The starting design was a 67-residue helical minibinder directed against a two-component response regulator from Burkholderiales.

Target sequence: MQTPQRVLVIDDHPLFREGLFPLLRTLLPEANITGVGDVESALVMAKNTDGAVRLILVDLQLPRMSGLAAIGLLRQLQPDAPIAVVSGSEQQSDARAALAAGAQGFVPKSMRPPDMLHALRQVLEGGLEGGFYAPPSMAGAILGTAPRAGGGGTDEHGLTKRQHQVLARLCQGLSNKEIARDMNLTHNTVKTHISAIFKALNVMSRTQAIVEARLRGIVKD

Starting design: SMLSEKERERIREIFEETDDPTERGIALFLVLGWDTEEQAAAMARAYGLDVKEFVKQIKEVMKRLNQ

Predicted structure:
Amino acid sequence: MQTPQRVLVIDDHPLFREGLFPLLRTLLPEANITGVGDVESALVMAKNTDGAVRLILVDLQLPRMSGLAAIGLLRQLQPDAPIAVVSGSEQQSDARAALAAGAQGFVPKSMRPPDMLHALRQVLEGGLEGGFYAPPSMAGAILGTAPRAGGGGTDEHGLTKRQHQVLARLCQGLSNKEIARDMNLTHNTVKTHISAIFKALNVMSRTQAIVEARLRGIVKD
Amino acid sequence: SMLSEKERERIREIFEETDDPTERGIALFLVLGWDTEEQAAAMARAYGLDVKEFVKQIKEVMKRLNQ
Repeated sequence: MQTPQRVLVIDDHPLFREGLFPLLRTLLPEANITGVGDVESALVMAKNTDGAVRLILVDLQLPRMSGLAAIGLLRQLQPDAPIAVVSGSEQQSDARAALAAGAQGFVPKSMRPPDMLHALRQVLEGGLEGGFYAPPSMAGAILGTAPRAGGGGTDEHGLTKRQHQVLARLCQGLSNKEIARDMNLTHNTVKTHISAIFKALNVMSRTQAIVEARLRGIVKD
Repeated sequence: SMLSEKERERIREIFEETDDPTERGIALFLVLGWDTEEQAAAMARAYGLDVKEFVKQIKEVMKRLNQ
């Protein structure tokens, strides 16, 4: 018996929600896609789900509670669901706030459908262990350069010594939590290194980073 | 469950009729079946409420429900 999957779309604009459904069905043909207009309804639904929540899309501007404020509450109810902020804003500051709140991506509503499909696919494929998705126009400014350990420079791939250590563990299949524990770093520090690795390798996901590292011969096997 | 029929009706009224973030936060906490101080603190932050005061209010509500 197939386990049903759910996609939760939290946005108080019904026409925008309906416009997302075809894209989401392309990505997850068997998923039950549920749209709600406010965070309180979304949280109650996330608590009472009768299937795994595979993806949560949350607008920044919602009645009574911002989408950013809701991310922490949604995470407690659905600890394994990737969360993407979908916003009418194209401001880098809003994308940074989404990252800081623990979202897995920032997707401007202004994206054309093919670009939005690509963005949502990256969030799904990255899951909780991938980096933060942002549009290419923002990615450098949002992901920034991680602080370099020991004050050393980068190598021919644009990676510091510490970033090589993180990348090796990514390729071994360790989660961010396992990497943080193994390297005695905070989770936020690991996320910062991963974001810098994505920028240095010119990739947008954990899977892409692993493949690129192997293609370049940075890691073996 | 922990909630009486009268309490469930009051919660429904809160979500339909009030904009008070404290009342909505308490109602949502109860509907979600939450019961820890960390969860109450997270709720307070989400609604822009004073964390210490909201946690105190949740503790008072939980005491009444456990009687």

The binder lay across a mostly helical patch of the target. Its V31, L28 and L32 covered the target's V44 and L43, with L32 also reaching K47 and L77. The binder's loop residue W34 rested against the target's L73, Q76 and L77, and its A46 met M65, A69 and L73. Around the target's E40, the binder supplied a salt bridge from R24, a hydrogen bond from Y47 and a contact from F15. R24 also sat near the target's like-charged R64, and Y47 touched the target's M65.

All structures and binding outcomes described here were computed rather than measured. Each step mutated the working design, the best so far, and was judged against it; only gains were carried forward.

## Step 1: S4M and Y47F

Together, S4M and Y47F gave a predicted gain and entered the working design. In helix 1, S4 had made no lasting contact, whereas M4 lay against the target's V44, M45 and N48. In helix 3, F47 kept the contact with the target's M65 but lacked the hydroxyl that had bonded to E40.

The binder settled into a different position. Its F15 and R24 left the target's E40, and R24 moved away from R64. The binder's R8 now met E40, while its E7 touched V44 and formed a salt bridge with K47. Closer engagement of helix 1 may explain the gain, though neither mutation can be credited alone.

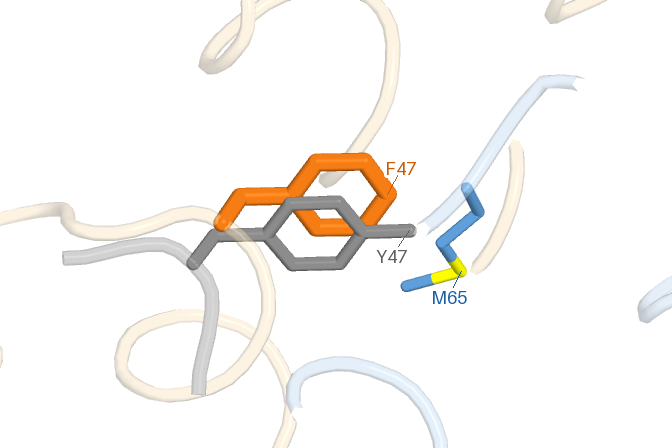
Y47F near the target's M65, with the old binder laid onto the new pose; in the close-ups, old side chains are gray, new ones orange and target residues blue. Here and below, any dashes link polar atoms that lie close in one sampled model; only those that persist from model to model count as bonds in the text.

## Step 2: L32I

L32I produced a large predicted loss. L32, in helix 2, had only grazed the target's K47, yet the variant could not be placed reliably. So faint a contact does not explain the result; isoleucine's branching near the backbone may have disturbed the helix.

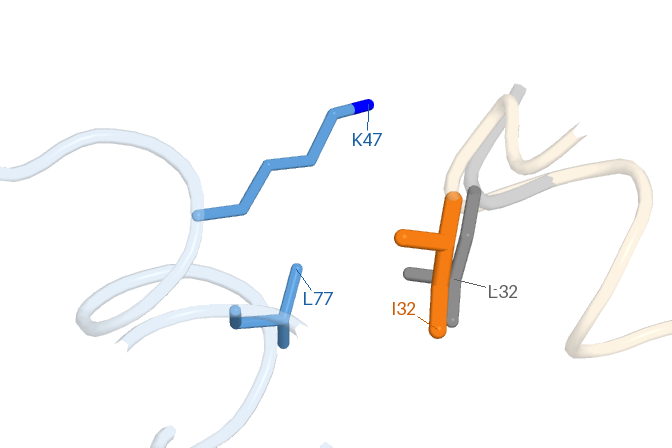
L32I beside the target's K47 and L77, with the variant laid onto the earlier pose.

## Step 3: F15Y, L32V and M43R

Combining F15Y, L32V and M43R led to a large predicted loss, and no dependable binding position emerged. F15 had rested on the target's R64 and M65, L32 had brushed K47, and the binder's M43 had covered L73. A charged arginine facing that leucine is a plausible cause, as is a second beta-branched residue tried at position 32.

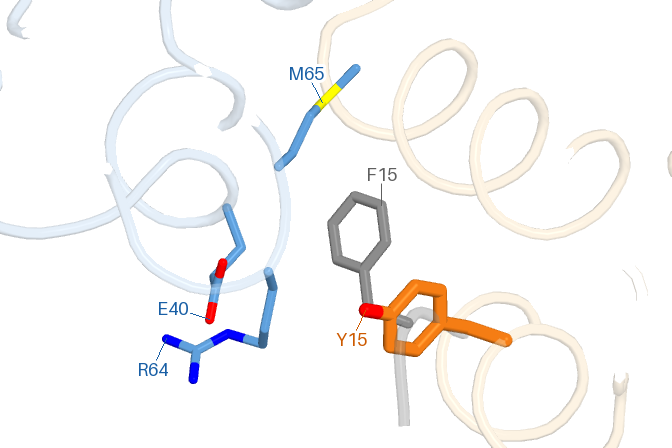
F15Y near the target's E40, R64 and M65, with the variant laid onto the earlier pose.

## Step 4: W34L

The predicted loss from W34L was large. Tryptophan had spanned the target's L73, Q76 and L77, while leucine only skimmed L77. New contacts from the binder's F15, L32 and Q39, to the target's V39, L43 and Q76 respectively, did not compensate. This loop position seemed to need a broader, flatter side chain.

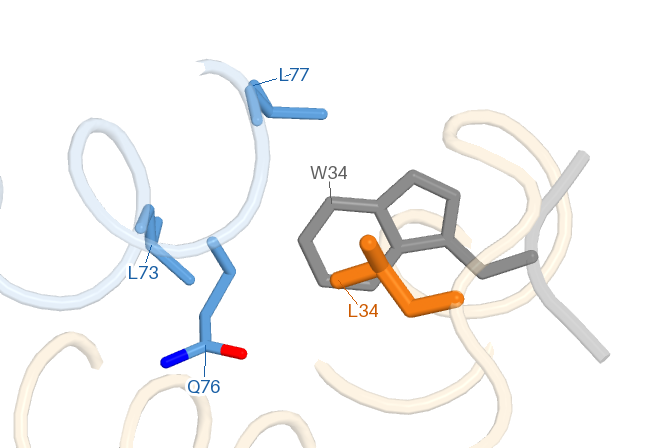
W34L beside the target's L73, Q76 and L77.

## Step 5: E7W, W34L and F47L

E7W, W34L and F47L brought a large predicted loss, leaving the binder's placement uncertain. E7 had touched the target's V44, paired with K47 and hydrogen-bonded to N48, and tryptophan could not supply its charge. The rings facing the target's L73, Q76, L77 and M65 also disappeared. Since W34L was already costly alone, the effects of the other mutations remained unclear.

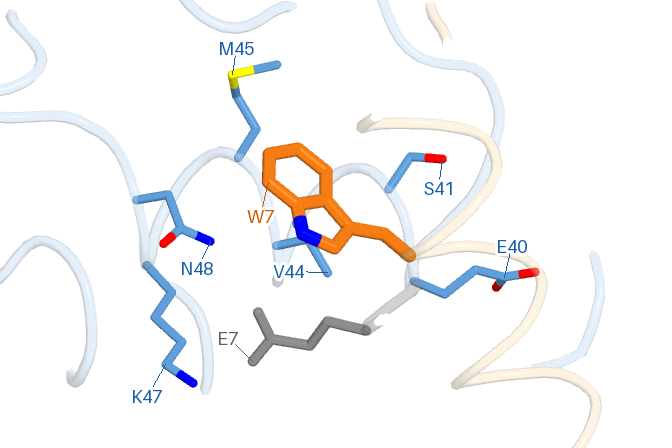
E7W near the target's E40, S41, V44, M45, K47 and N48, with the variant laid onto the earlier pose.

## Step 6: R8Y

With R8Y, the design suffered a large predicted loss. Tyrosine kept this helix 1 position against the target's E40 and S41 and added a hydrogen bond to D38, while the binder's L32 reached L43. However, the binder's R12 no longer lay against the target's E40 and R64. Removing positive charge near the acidic D38 and E40, and unsettling R12, probably outweighed the new bond.

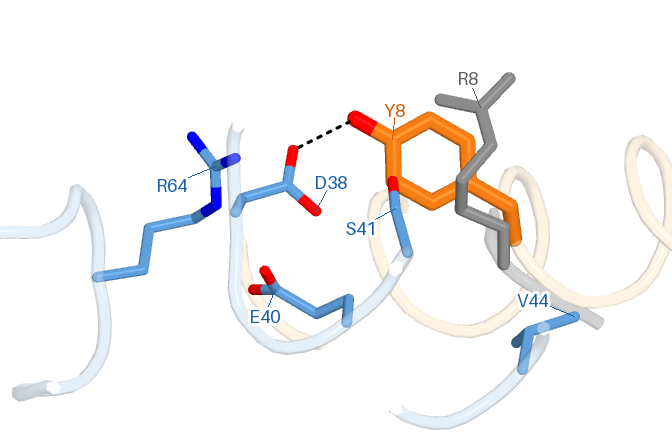
R8Y among the target's D38, E40, S41, V44 and R64.

## Step 7: E38D and Q39S

A large predicted loss followed E38D and Q39S. Both original helix 3 residues had lightly touched the target's Q76, and the variant found no convincing position. Those slight contacts explain little. Aspartate and serine are shorter and less favorable within helices, so the binder's own structure may have suffered.

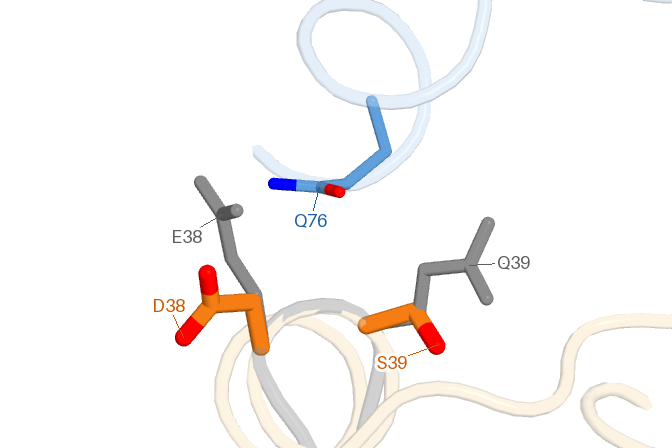
E38D and Q39S near the target's Q76, with the variant laid onto the earlier pose.

## Step 8: R8Q and A46D

R8Q with A46D gave a large predicted loss and no trustworthy model of the complex. R8 had met the target's E40 and S41, and A46 had sat against L73. The pair removed a positive charge from an acidic neighborhood and introduced a negative one at a hydrophobic contact; either could have been responsible.

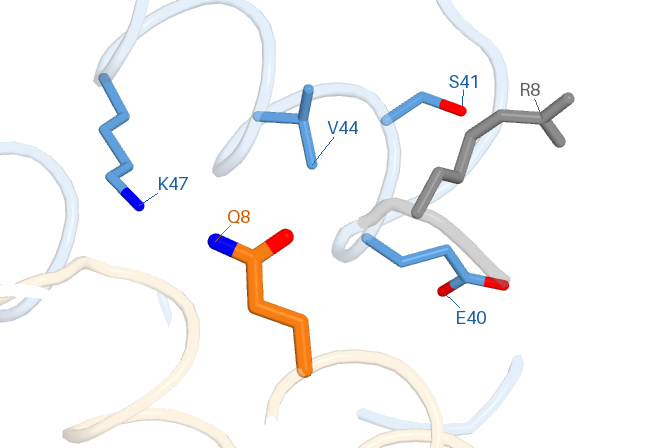
R8Q near the target's E40, S41, V44 and K47, with the variant laid onto the earlier pose.

## Step 9: I11F and L28Q

I11F and L28Q also resulted in a large predicted loss, with the binding position unresolved. I11 had leaned on the target's E40, and L28 on its L43. Phenylalanine may have crowded the first site, while polar glutamine was probably a poor partner for the leucine at the second.

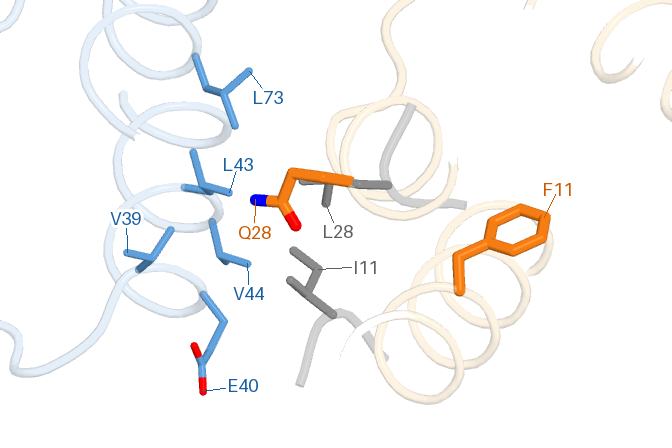
L28Q and I11F near the target's V39, E40, L43, V44 and L73, with the variant laid onto the earlier pose.

## Step 10: R12H and F15P

For R12H and F15P, the predicted loss was large. R12 had formed salt bridges with the target's D38 and E40, despite lying near the positive R64, and F15 had covered R64 and M65. Neither replacement held a contact, and the binder's M4 came away too. Its R24 paired with E40 again and its L32 met L43, without rescuing the design. Histidine is shorter and mostly neutral, and proline likely disrupted helix 1.

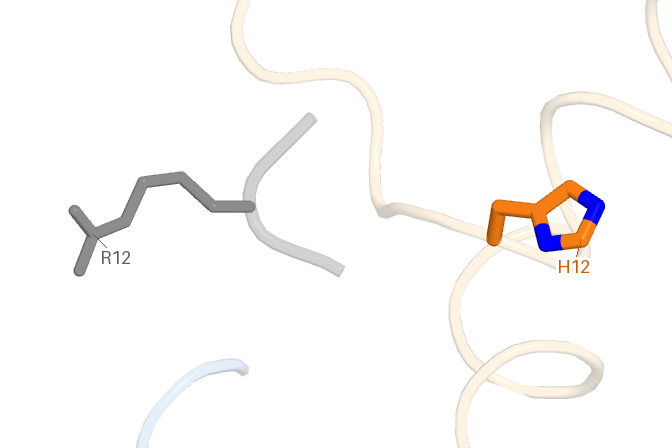
R12H, with the old binder laid onto the new pose and no target residue close enough to draw.

## Step 11: M2E, A27G and F47Y

M2E, A27G and F47Y together caused a large predicted loss. Binder positions 2 and 27 made no sustained target contact before or after. Y47 regained its hydrogen bond to the target's E40, and the binder moved: F15 and R24 returned to E40, while M4 lost V44, M45 and N48. The resemblance to the starting design suggests that the hydroxyl favored the older arrangement, although glycine could also have weakened helix 2.

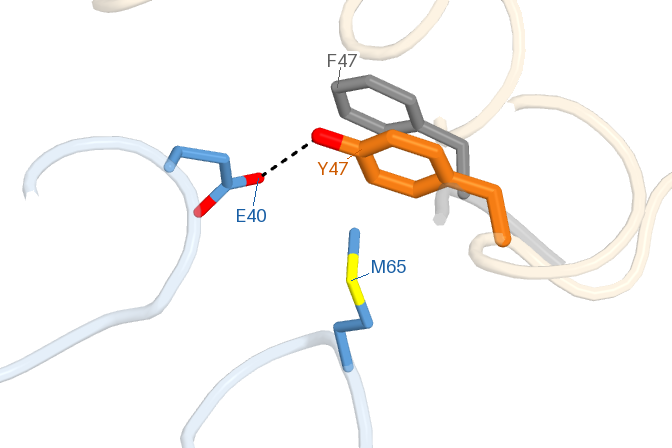
F47Y beside the target's E40 and M65, with the old binder laid onto the new pose.

## Step 12: W34F and V55L

W34F and V55L left predicted binding essentially unchanged and were not kept. F34 held the target's Q76 and L77 but gave up L73, while the binder's L32 gained L43 and its Q39 gained Q76. Position 55, in helix 4, stayed off the interface.

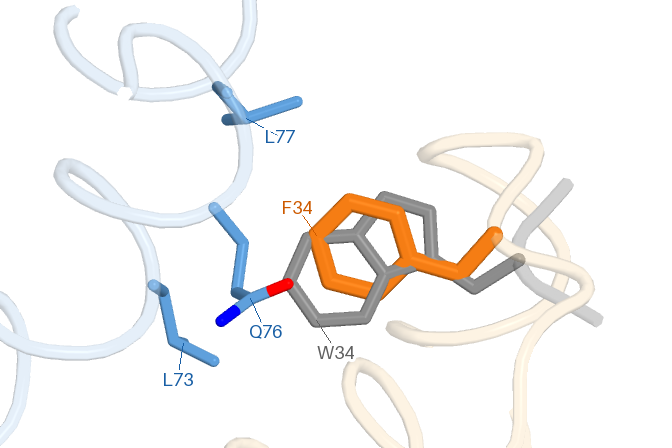
W34F near the target's L73, Q76 and L77.

## Step 13: W34F

On its own, W34F delivered a predicted gain and joined the working design. F34 again covered the target's Q76 and L77 without L73. The binder's L32 met L43, and both E38 and Q39 settled against Q76. A smaller ring may have let these neighbors approach while keeping the flat face that leucine lacked. By comparison, V55L appeared to have cancelled this benefit in step 12.

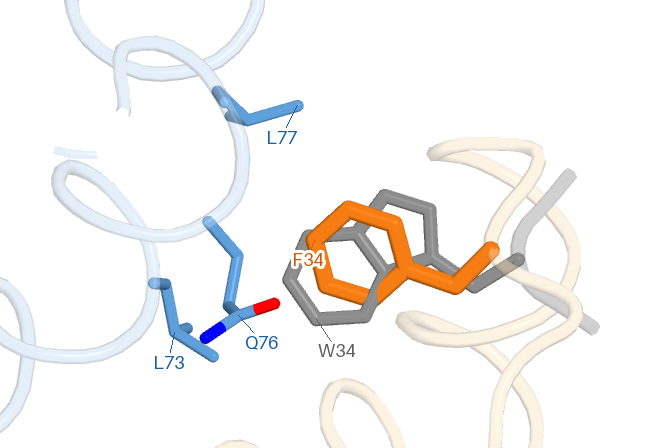
W34F alongside the target's L73, Q76 and L77.

## Step 14: K6R, A27K and R64K

A predicted gain came from K6R, A27K and R64K, and all were carried forward. These binder positions, in helices 1, 2 and 4, had no persistent target contact before or after, so the contacts do not explain it. Added positive charge or an effect on the fold is possible, but no mutation was isolated.

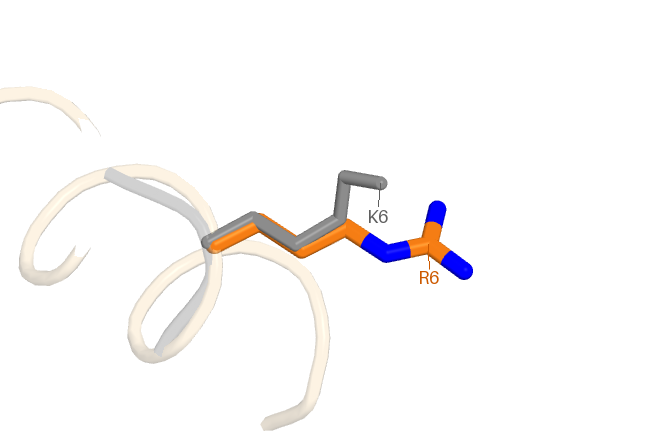
K6R, with no target residue close enough to draw.

## Step 15: I11G and R12K

I11G and R12K produced a large predicted loss. G11 only brushed the target's E40, S41 and V44, and K12 grazed S41 without arginine's salt bridges to D38 and E40. The binder repositioned, its R8 reaching the target's M45 and G35 backbone and its E7 leaning on N48. Meanwhile M4 lost V44 and N48, and E7 lost its K47 salt bridge. Keeping the positive charge at 12 was not enough here, though glycine may itself have loosened the helix.

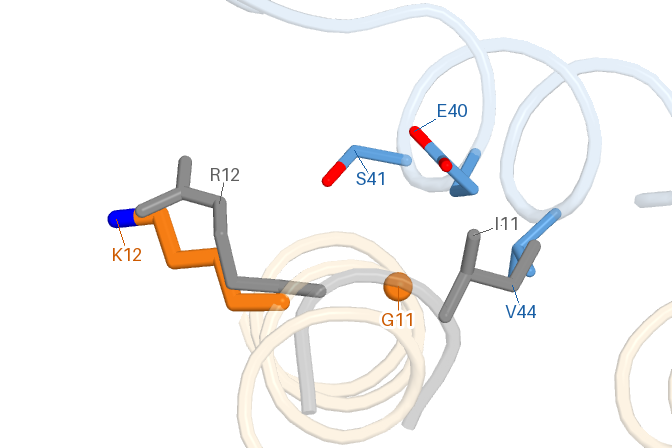
R12K and I11G near the target's E40, S41 and V44, with the old binder laid onto the new pose.

## Step 16: L32D, A46W and F47L

The combination of L32D, A46W and F47L showed a large predicted loss and could not be positioned with confidence. The original residues had met the target's L43, L73 and M65, respectively. Charge at the first hydrophobic contact, much greater bulk at the second and a missing ring at the third were all plausible liabilities.

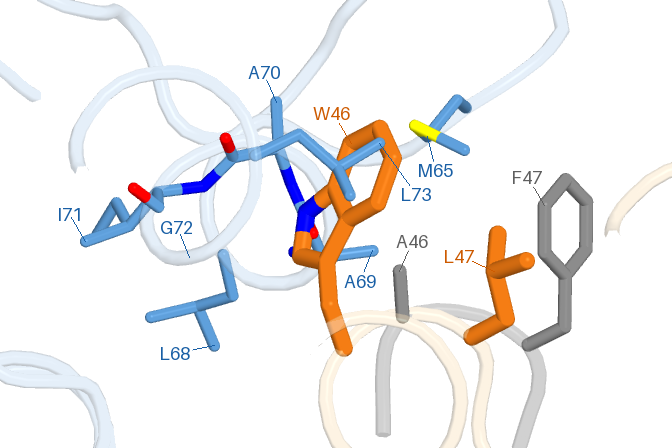
A46W and F47L near the target's M65, L68, A69, A70, I71, G72 and L73, with the variant laid onto the earlier pose.

## Step 17: L28M and F34Y

L28M and F34Y gave a predicted loss, milder than the earlier ones. M28 made only faint contact with the target's L43. Y34 retained Q76 and L77 and added a hydrogen bond to the backbone of L73. The looser fit at L43, or the cost of burying a hydroxyl, may have outweighed that bond.

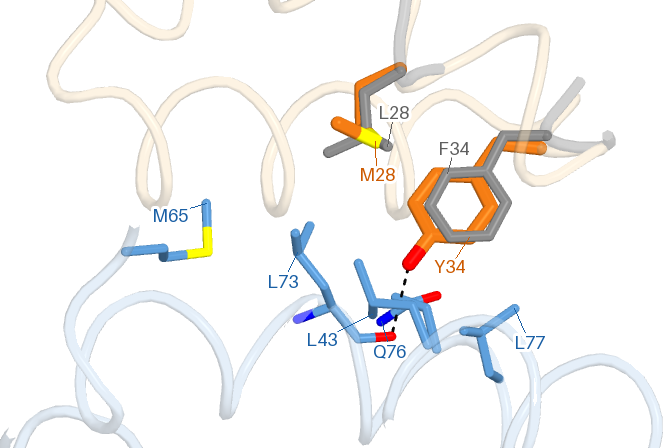
F34Y and L28M among the target's L43, M65, L73, Q76 and L77.

## Step 18: E38D, M43Q and A46F

E38D, M43Q and A46F led to a large predicted loss. D38 scarcely reached the target's Q76, Q43 kept a now more polar contact with L73, and F46 spread over M65, A69 and L73. The binder's I11 gained the target's L43, but L28 lost it, M4 lost N48 and F15 lost R64. The bulky ring may have displaced these contacts, though the other mutations could have contributed.

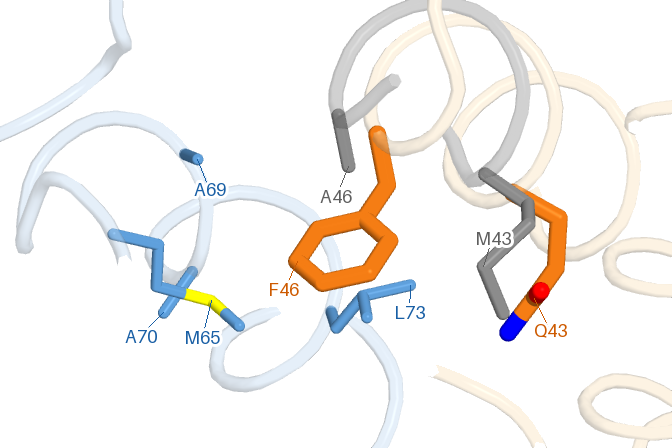
A46F and M43Q near the target's M65, A69, A70 and L73.

## The final design and what the target favors

The best design came from step 14 and carried S4M, K6R, A27K, W34F, Y47F and R64K. It showed a large predicted gain over the start, with a confidently modelled interface.

Final design: SMLMERERERIREIFEETDDPTERGIKLFLVLGFDTEEQAAAMARAFGLDVKEFVKQIKEVMKKLNQ

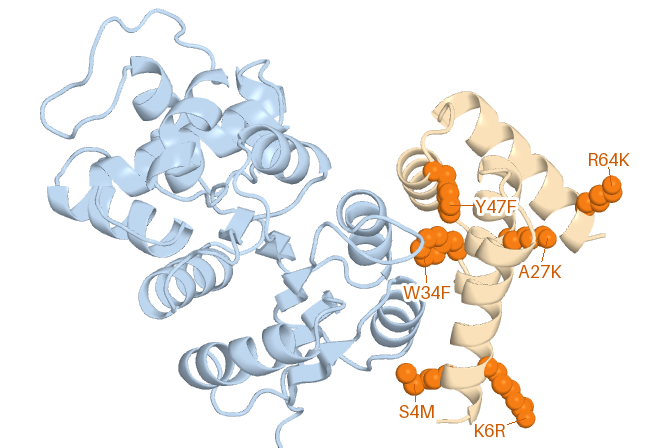
The final complex, with the target pale blue, the binder pale orange and side chains that differ from the start as orange spheres.

The predictions favor a binder whose first helix complements the target's charges: glutamate at 7 for K47 and N48, and arginines at 8 and 12 near D38 and E40. Along that helix, they favor methionine at 4 against the target's V44, M45 and N48, isoleucine at 11 against E40, and phenylalanine at 15 against R64 and M65.

Elsewhere they favor hydrophobic side chains of fitting size: leucines at 28 and 32 for the target's L43, methionine at 43 and alanine at 46 for L73, and phenylalanine at 47 for M65. The target's Q76 and L77 were best served by phenylalanine at 34, with the binder's E38, Q39 and A42 also meeting Q76.

The clearest things to avoid, each tested alone, are tyrosine at 8, isoleucine at 32 and leucine at 34. Combined mutations argue more tentatively against polar groups facing the target's leucines, bulk at 46, and glycine or proline within helices. Extra hydrogen bonds from tyrosine at 8, 34 or 47 never came with a predicted gain, so the predictions favor preserving the overall fit over adding such a bond.